# Side-chain changes in a minibinder against an HxlR-family regulator

Target, an HxlR-family transcriptional regulator from Stackebrandtia nassauensis: MMDVMALGKGYGNQDCSMARGLELVGERWTLLIVRDAFYGVRRFSDFLAHLEIPRAVLSERLQYLTDMGVLSKDSHEGSTRAEYALTDTGLALWPVLASLSQWSNEYLHSEAGPYLIYEHDPCGTELADRLNCPTCGERVRLADIATSPGPAANRTRDDVVSRSLLKRRRLLDPIR

Starting binder, 77 residues: SDEEEIAELREKLAAAQESLAIYEAKMRALKARHGNDVSNMDPADKAEYEDLENSADAYESEVEDLQEKIAEVKARM

A model of the two together, with the target as the first chain:
């Protein structure tokens, strides 16, 4: 396991797991990049277009997430471009994203509603907490989660990620 | 007209493909100077290689987007 505290001193003398986690994921944009990786975004240009994040910031964040073992960067033979994918360490962040989203839905309410609807694909039940299927009574596997556009979905954007998310898709399926 | 739209998209596609080829050639040349192994690069050359890689990625994505748009127009003709 990489020692996040050895890479910098963000929180000084804070000696707790929360501070260590925030050193990794607490920068602006970082969790949105991880979220998009769960949607199946793998290419620099697709992250850039979907997030509308500054190019230099995206480059730094992707490199950092790769260095920390959250993402892997793969350059295929016969291709000059890299693709990023979640590692097992990165996949373990799903409950963090789900819990933050659940808290935000409850306390930072949006009248437009959610951007995506999450379902347990085998049975069709909506996963309100994105973690547990109330019909099956179990923690779902990530590969069994499907997304569909929610009421707040932006139907006017033309980037490939926004267009792809307007269709029902399995989590982690590559956008391209 | 649909024919005019396809012609315009093909022109953009050719330009994007040319740009992609330029960046691919620069990447191959830089990598070849380091035994075809990015891990052999010093920090400055590695940063340059990554900038080229990000540029090539942008043009490759543009090529794919234009190909998809052309296919969509053809499908409705």
């Amino acid at each position: 396991m990489m020692d996040v505290m050895a890479l910098g001193k963000g929180y000084g003398n804070q000696d707790c797991s929360m501070a260590r986690g925030l050193e990794l994921v607490g920068e602006r944009w970082t969790l949105l990049i991880v979220r998009d990786a769960f949607y199946g975004v793998r290419r620099f240009s697709d992250f850039l277009a979907h997030l509308e994040i500054p190019r230099a910031v995206l480059s730094e964040r992707l490199q950092y997430l790769t260095d920390m073992g959250v993402l892997s960067k793969d350059s295929h033979e016969g291709s000059t471009r890299a693709e990023y994918a979640l590692t097992d360490t990165g996949l373990a962040l799903w409950p963090v994203l789900a819990s933050l989203s659940q808290w935000s839905n409850e306390y930072l309410h949006s009248e437009a509603g959610p951007y995506l609807i999450y379902e347990h694909d085998p049975c069709g039940t909506e996963l309100a907490d994105r973690l547990n299927c109330p019909t099956c009574g179990e923690r779902v596997r990530l590969a069994d989660i499907a997304t569909s556009p929610g009421p707040a979905a932006n139907r006017t954007r033309d980037d490939v990620v926004s267009r792809s998310l307007l269709k029902r898709r399995r989590l982690l399926d590559p956008i391209r | 007209s649909d024919e005019e739209e396809i012609a315009e998209l093909r022109e953009k596609l050719a330009a994007a493909q040319e740009s992609l080829a330029i960046y691919e050639a620069k990447m191959r040349a830089l990598k070849a100077r380091h035994g075809n192994d990015v891990s052999n690069m010093d920090p400055a050359d590695k940063a340059e290689y990554e900038d080229l890689e990000n540029s090539a990625d942008a043009y490759e994505s543009e090529v794919e987007d234009l190909q998809e748009k052309i296919a969509e127009v053809k499908a409705r003709m």

The target site comprised helix residues F44, S45, D46, L48, R55, S59, Q63 and R163, strand residue K73, and loop residues R43, T80, R81, A82 and R176. All structures were computed, and the binding outcomes are predictions drawn from them, not measurements. The starting binder, the first running best, could not be placed reliably on the target.

## Round 1: E50T

Making E50T in binder helix 2 left predicted recognition of the target about the same. Neither version had a dependable pose, so removing this negative charge was evidently not enough. The change was not kept.

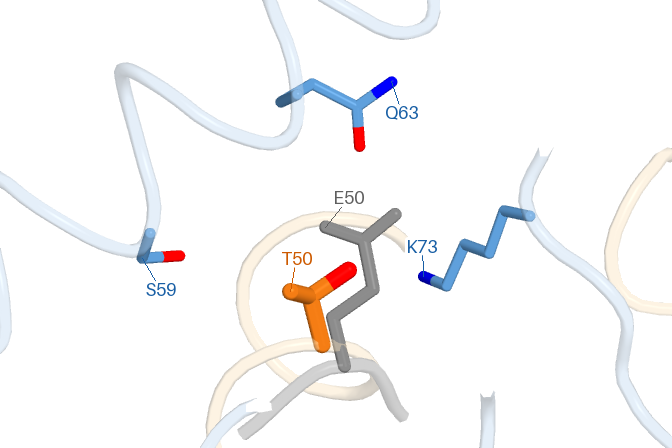
E50T near target S59, Q63 and K73, with the old side chain gray, the new one orange and target residues blue. Here and below, any dashes link polar atoms that lie close in one sampled model; a bond that most other predictions lack is treated as absent in the text.

## Round 2: E64D and D65W

The E64D/D65W variant was predicted to bind less tightly than the running best. It shortened one helix 2 acid and replaced its neighbor with a bulky aromatic. With both complexes uncertain, contacts could not explain the decline. Both changes were dropped.

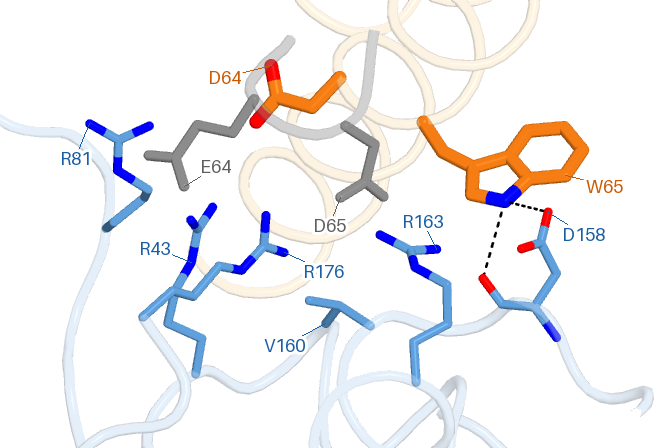
E64D and D65W near target R43, R81, R163 and R176.

## Round 3: E24R and E50R

Between the running best and the E24R/E50R variant, the better predicted binder was the variant. A defined pose emerged: R24, in helix 1, hydrogen-bonded to and rested against target T80, while R50 lay against target Q63. Long hydrogen-bond donors may have suited these polar residues, but neither charge reversal could be credited alone. The variant became the running best.

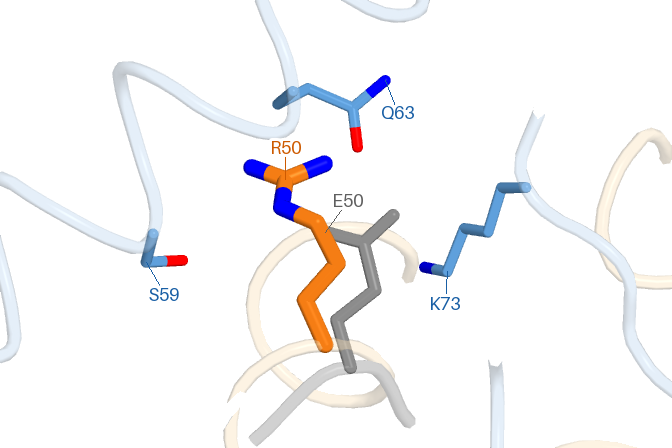
E50R near target S59, Q63 and K73.

## Round 4: E53K

With E53K, the binder's predicted hold loosened greatly. E53, in helix 2, had formed a salt bridge with target K73 and lain against target A82. The variant lost its reliable pose, plausibly because lysine removed that pairing and brought like charges together. E53 was retained.

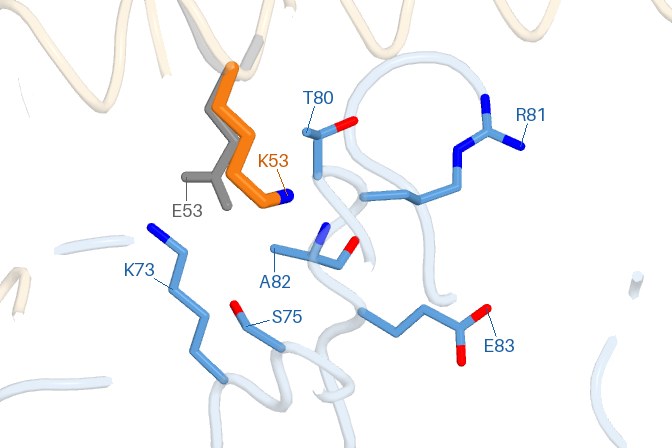
E53K laid onto the earlier design's pose, near target K73 and A82.

## Round 5: M27Q and D57Y

The M27Q/D57Y variant's modeled grip was far looser than before. M27, in helix 1, had rested on target T80. D57, in helix 2, had hydrogen-bonded to the side chain and backbone of target S45 and held target R81 by a salt bridge and a backbone hydrogen bond. The variant could not be placed with confidence. Tyrosine seemed too large for this polar network and lacked the charge, although the more polar Q27 may also have contributed. Neither was kept.

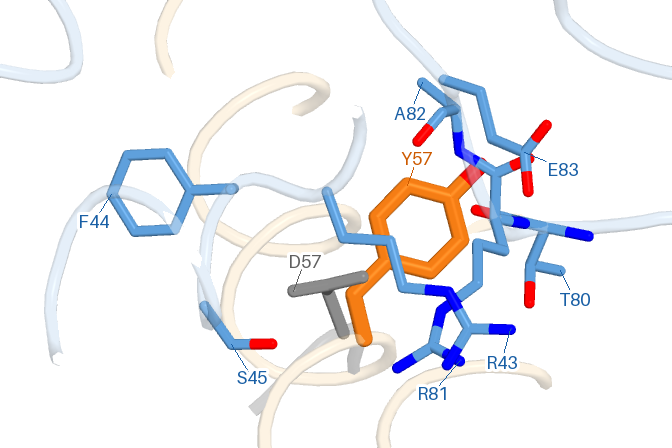
D57Y laid onto the earlier design's pose, near target F44, S45 and R81.

## Round 6: D51K and S61Y

Making D51K and S61Y, both in helix 2, caused predicted recognition to deteriorate sharply. D51 had only grazed target R55, whereas S61 had hydrogen-bonded to target S45, R81 and R176. The pose became uncertain. Tyrosine may have crowded the serine's space, lysine may have repelled R55, or both. The pair was discarded.

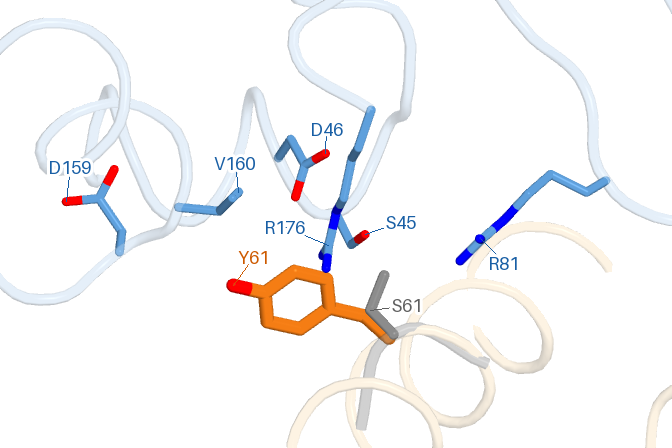
S61Y laid onto the earlier design's pose, near target S45, R81 and R176.

## Round 7: D65F

The D65F variant was predicted to bind much less tightly than the running best. D65, in helix 2, had formed a salt bridge with target R176, which phenylalanine cannot do, and no dependable pose remained. This suggested that the charge mattered, in line with the decline in round 2. D65 stayed.

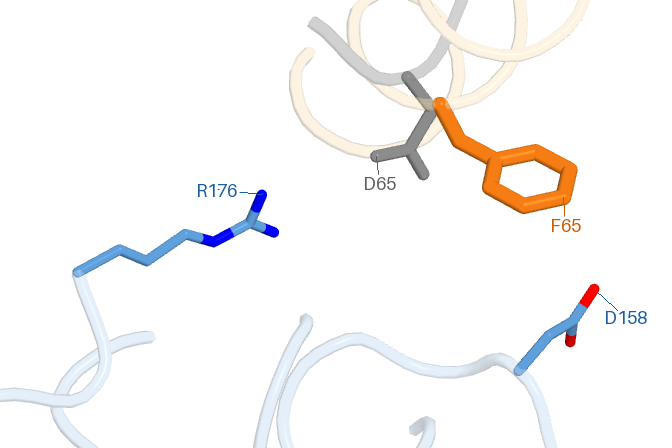
D65F near target D158 and R176.

## Round 8: E64W

Of the running best and the E64W variant, the better predicted binder was by far the running best. E64, in helix 2, had made salt bridges with target R43, R81 and R176. Tryptophan offered bulk and no countercharge to this arginine cluster, probably explaining why the variant had no settled pose. E64 was retained.

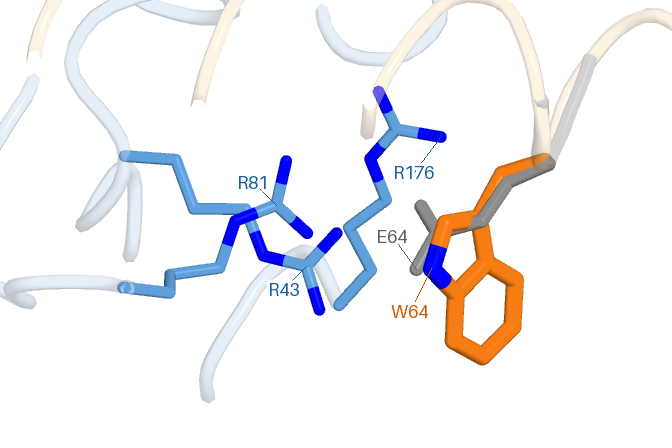
E64W laid onto the earlier design's pose, near target R43, R81 and R176.

## Round 9: R28K and A58I

With R28K and A58I, the predicted hold tightened greatly. Position 28, in helix 1, made no persistent target contact before or after. In helix 2, A58 had only brushed target S45, whereas I58 nestled against target F44, S45 and L48. Covering this largely hydrophobic patch was the likelier source of the gain, though A58I was not tested alone. Both changes were carried forward.

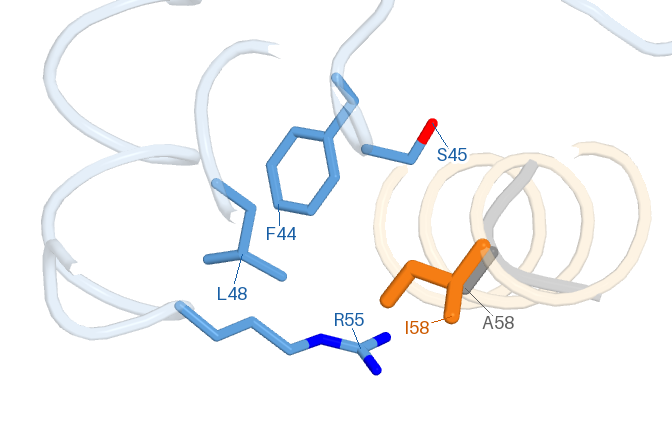
A58I near target F44, S45, L48 and R55.

## Round 10: E62A

The E62A variant's predicted grip was tighter than before. Neither residue at this helix 2 position contacted the target consistently, but the model showed hydrogen bonds gained from binder D57 to the backbone of target F44 and from binder S61 to target R176. The benefit appeared indirect: alanine favors helices, and the change may have eased repulsion among the binder's acids. This became the running best.

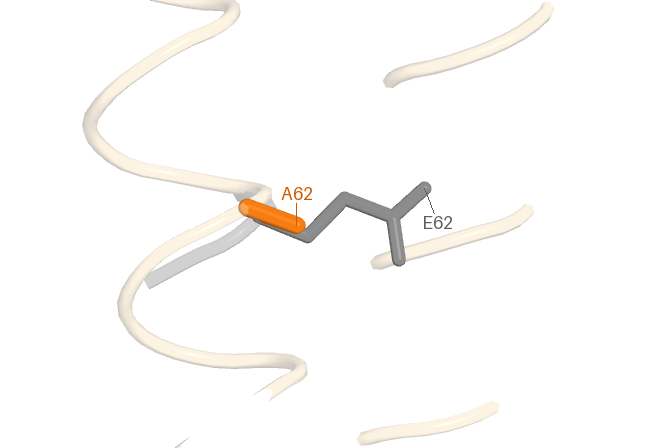
E62A, with no target residue close enough to be drawn.

## Round 11: I58D

Making I58D weakened predicted recognition severely. Isoleucine had covered target F44, S45 and L48, and with aspartate the binder could no longer be placed reliably. Burying a charge against nonpolar side chains is costly, so the result supported a hydrophobic role for this position. I58 stayed.

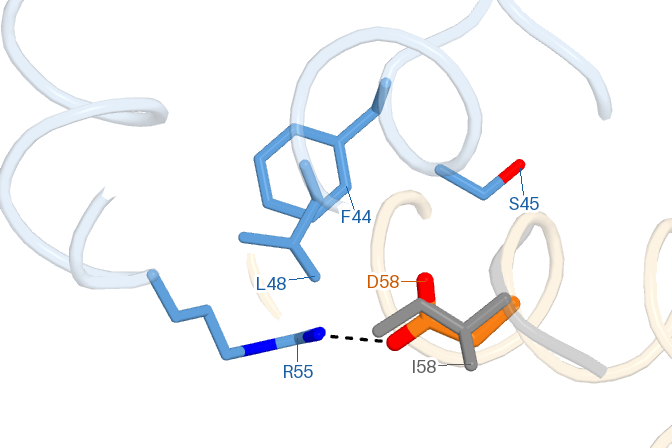
I58D near target F44, S45, L48 and R55.

## Round 12: R50L

The R50L variant was predicted to bind about as tightly as the running best. R50 had lain against target Q63 and by now also hydrogen-bonded to it, while L50 made only glancing contact with target S59, Q63, K73 and Y84. Neither the positive charge nor that hydrogen bond therefore seemed essential. The running best kept R50.

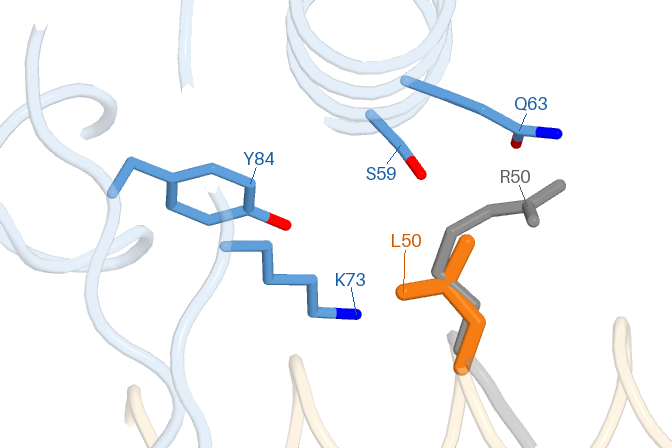
R50L near target S59, Q63, K73 and Y84.

## Round 13: E53I and S55E

Between the running best and the E53I/S55E variant, predicted binding strongly favored the running best. I53 lost the salt bridge to target K73 and only skimmed target T80 and A82. Binder position 55, also in helix 2, exchanged a hydrogen bond with target R55 for a salt bridge. That arginine also gained contact with binder I58, but lost its salt bridge and backbone hydrogen bond with binder D51. The new pairing thus appeared to displace an existing one, though the costs of the two changes could not be separated. Both were dropped.

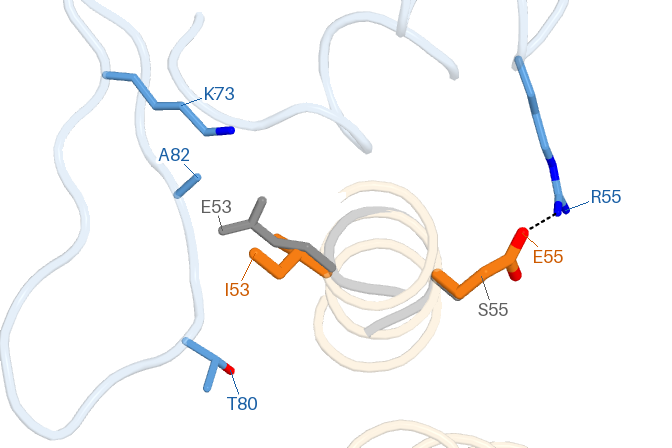
E53I and S55E near target R55, K73, T80 and A82.

## Round 14: R50Y and E53A

With R50Y and E53A, the modeled hold loosened greatly. Y50 gave up the contacts with target Q63 and leaned on target K73, while A53 made no lasting target contact. Since position 50 had tolerated leucine, losing the salt bridge between binder E53 and target K73 was the more probable cause. Neither change was kept.

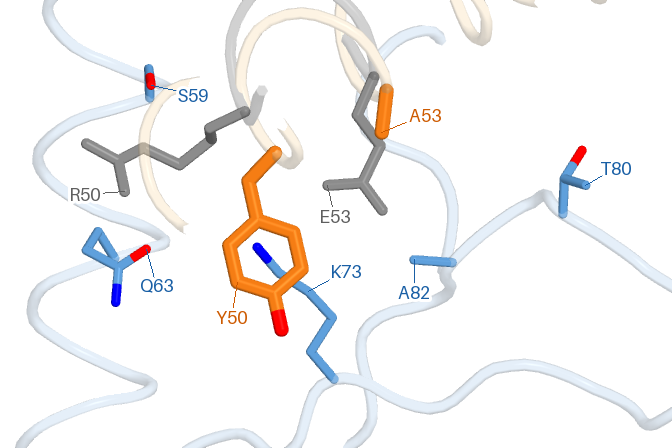
R50Y and E53A near target Q63, K73 and A82.

## Round 15: R24N and I58L

The R24N/I58L variant's predicted grip was looser than before. R24 by then touched target T80 only lightly, and N24 had no regular target contact. L58 met target F44, S45 and L48, just as isoleucine had. These small differences did not clearly explain the decline, which could have come from either change. Both were discarded.

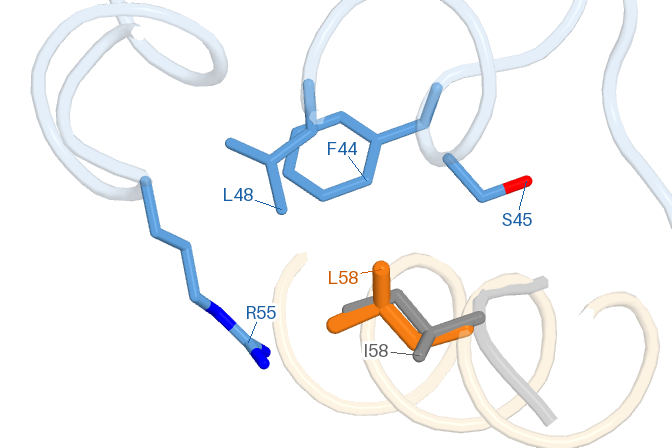
I58L near target F44, S45, L48 and R55.

## Round 16: D51P and D57F

Making D51P and D57F caused predicted recognition to fall steeply, and the pose became unreliable. D51 had held target R55 by a salt bridge and a backbone hydrogen bond, and D57 had engaged target F44, S45 and R81. Proline tends to disrupt helices, and phenylalanine could not reproduce aspartate's polar bonds, so either change might have sufficed. Neither was adopted.

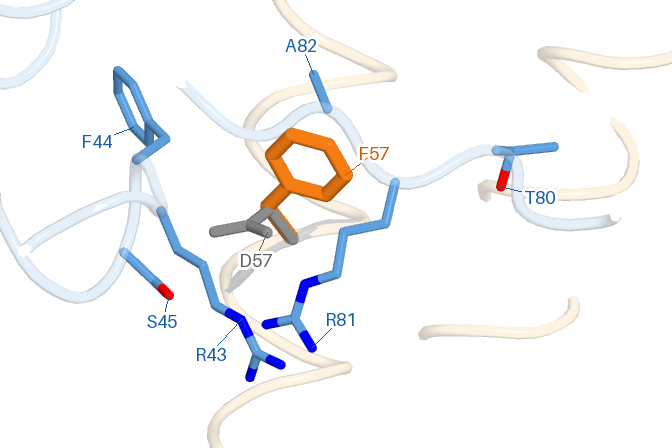
D57F laid onto the earlier design's pose, near target F44, S45 and R81.

## Round 17: E53Q

The E53Q variant was predicted to bind far less tightly than the running best. Glutamine is close to glutamate in size and can still hydrogen-bond, yet the defined pose, with its contacts to target K73 and A82, was lost. This pointed to the negative charge itself, consistent with the lysine, isoleucine and alanine variants. E53 was retained.

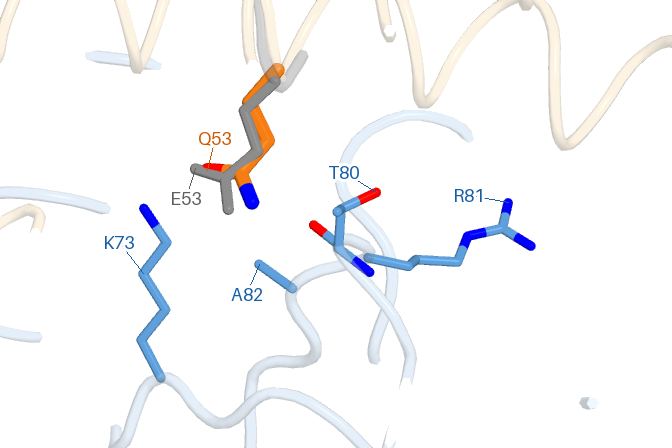
E53Q laid onto the earlier design's pose, near target K73 and A82.

## The final design and the target's preferences

The best design overall came from round 10 and carried E24R, R28K, E50R, A58I and E62A. It had a confidently modeled interface and was predicted to bind far better than the starting binder.

Final binder: SDEEEIAELREKLAAAQESLAIYRAKMKALKARHGNDVSNMDPADKAEYRDLENSADIYESAVEDLQEKIAEVKARM

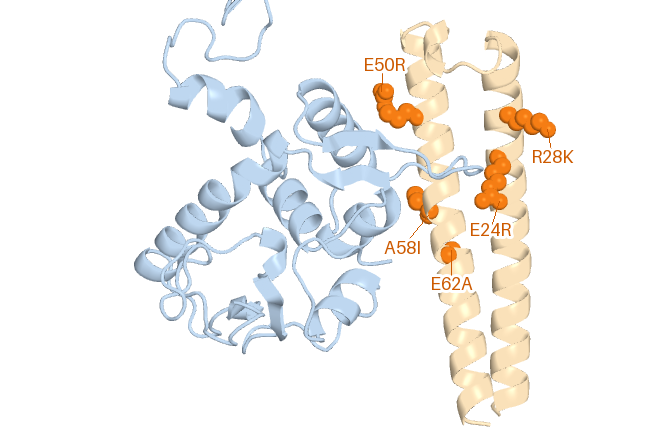
The whole final complex, with the target pale blue, the binder pale orange and side chains that differ from the start as orange spheres.

The predictions favored an acidic face on binder helix 2, matched to the target's basic residues. Single changes supported acids at binder E53 (facing target K73), E64 (target R43, R81 and R176) and D65 (target R176). Paired changes suggested keeping D51 and S55 opposite target R55, D57 against target F44, S45 and R81, and a small polar S61 among target S45, R81 and R176.

The models also favored a hydrophobic side chain at binder position 58, with isoleucine in the best design, over target F44 and L48. Alanine was preferred to glutamate at 62, and position 50 accepted arginine or leucine. Further contacts, not tested individually, joined binder M27 to target T80, N54 to target F44 and S59, E60 to target R81, and E68 to target R163.

The predictions argued against neutralizing or reversing the salt-bridging acids, placing aromatics in the polar network at binder positions 57, 61, 64 and 65, and putting an acid on the hydrophobic patch at 58.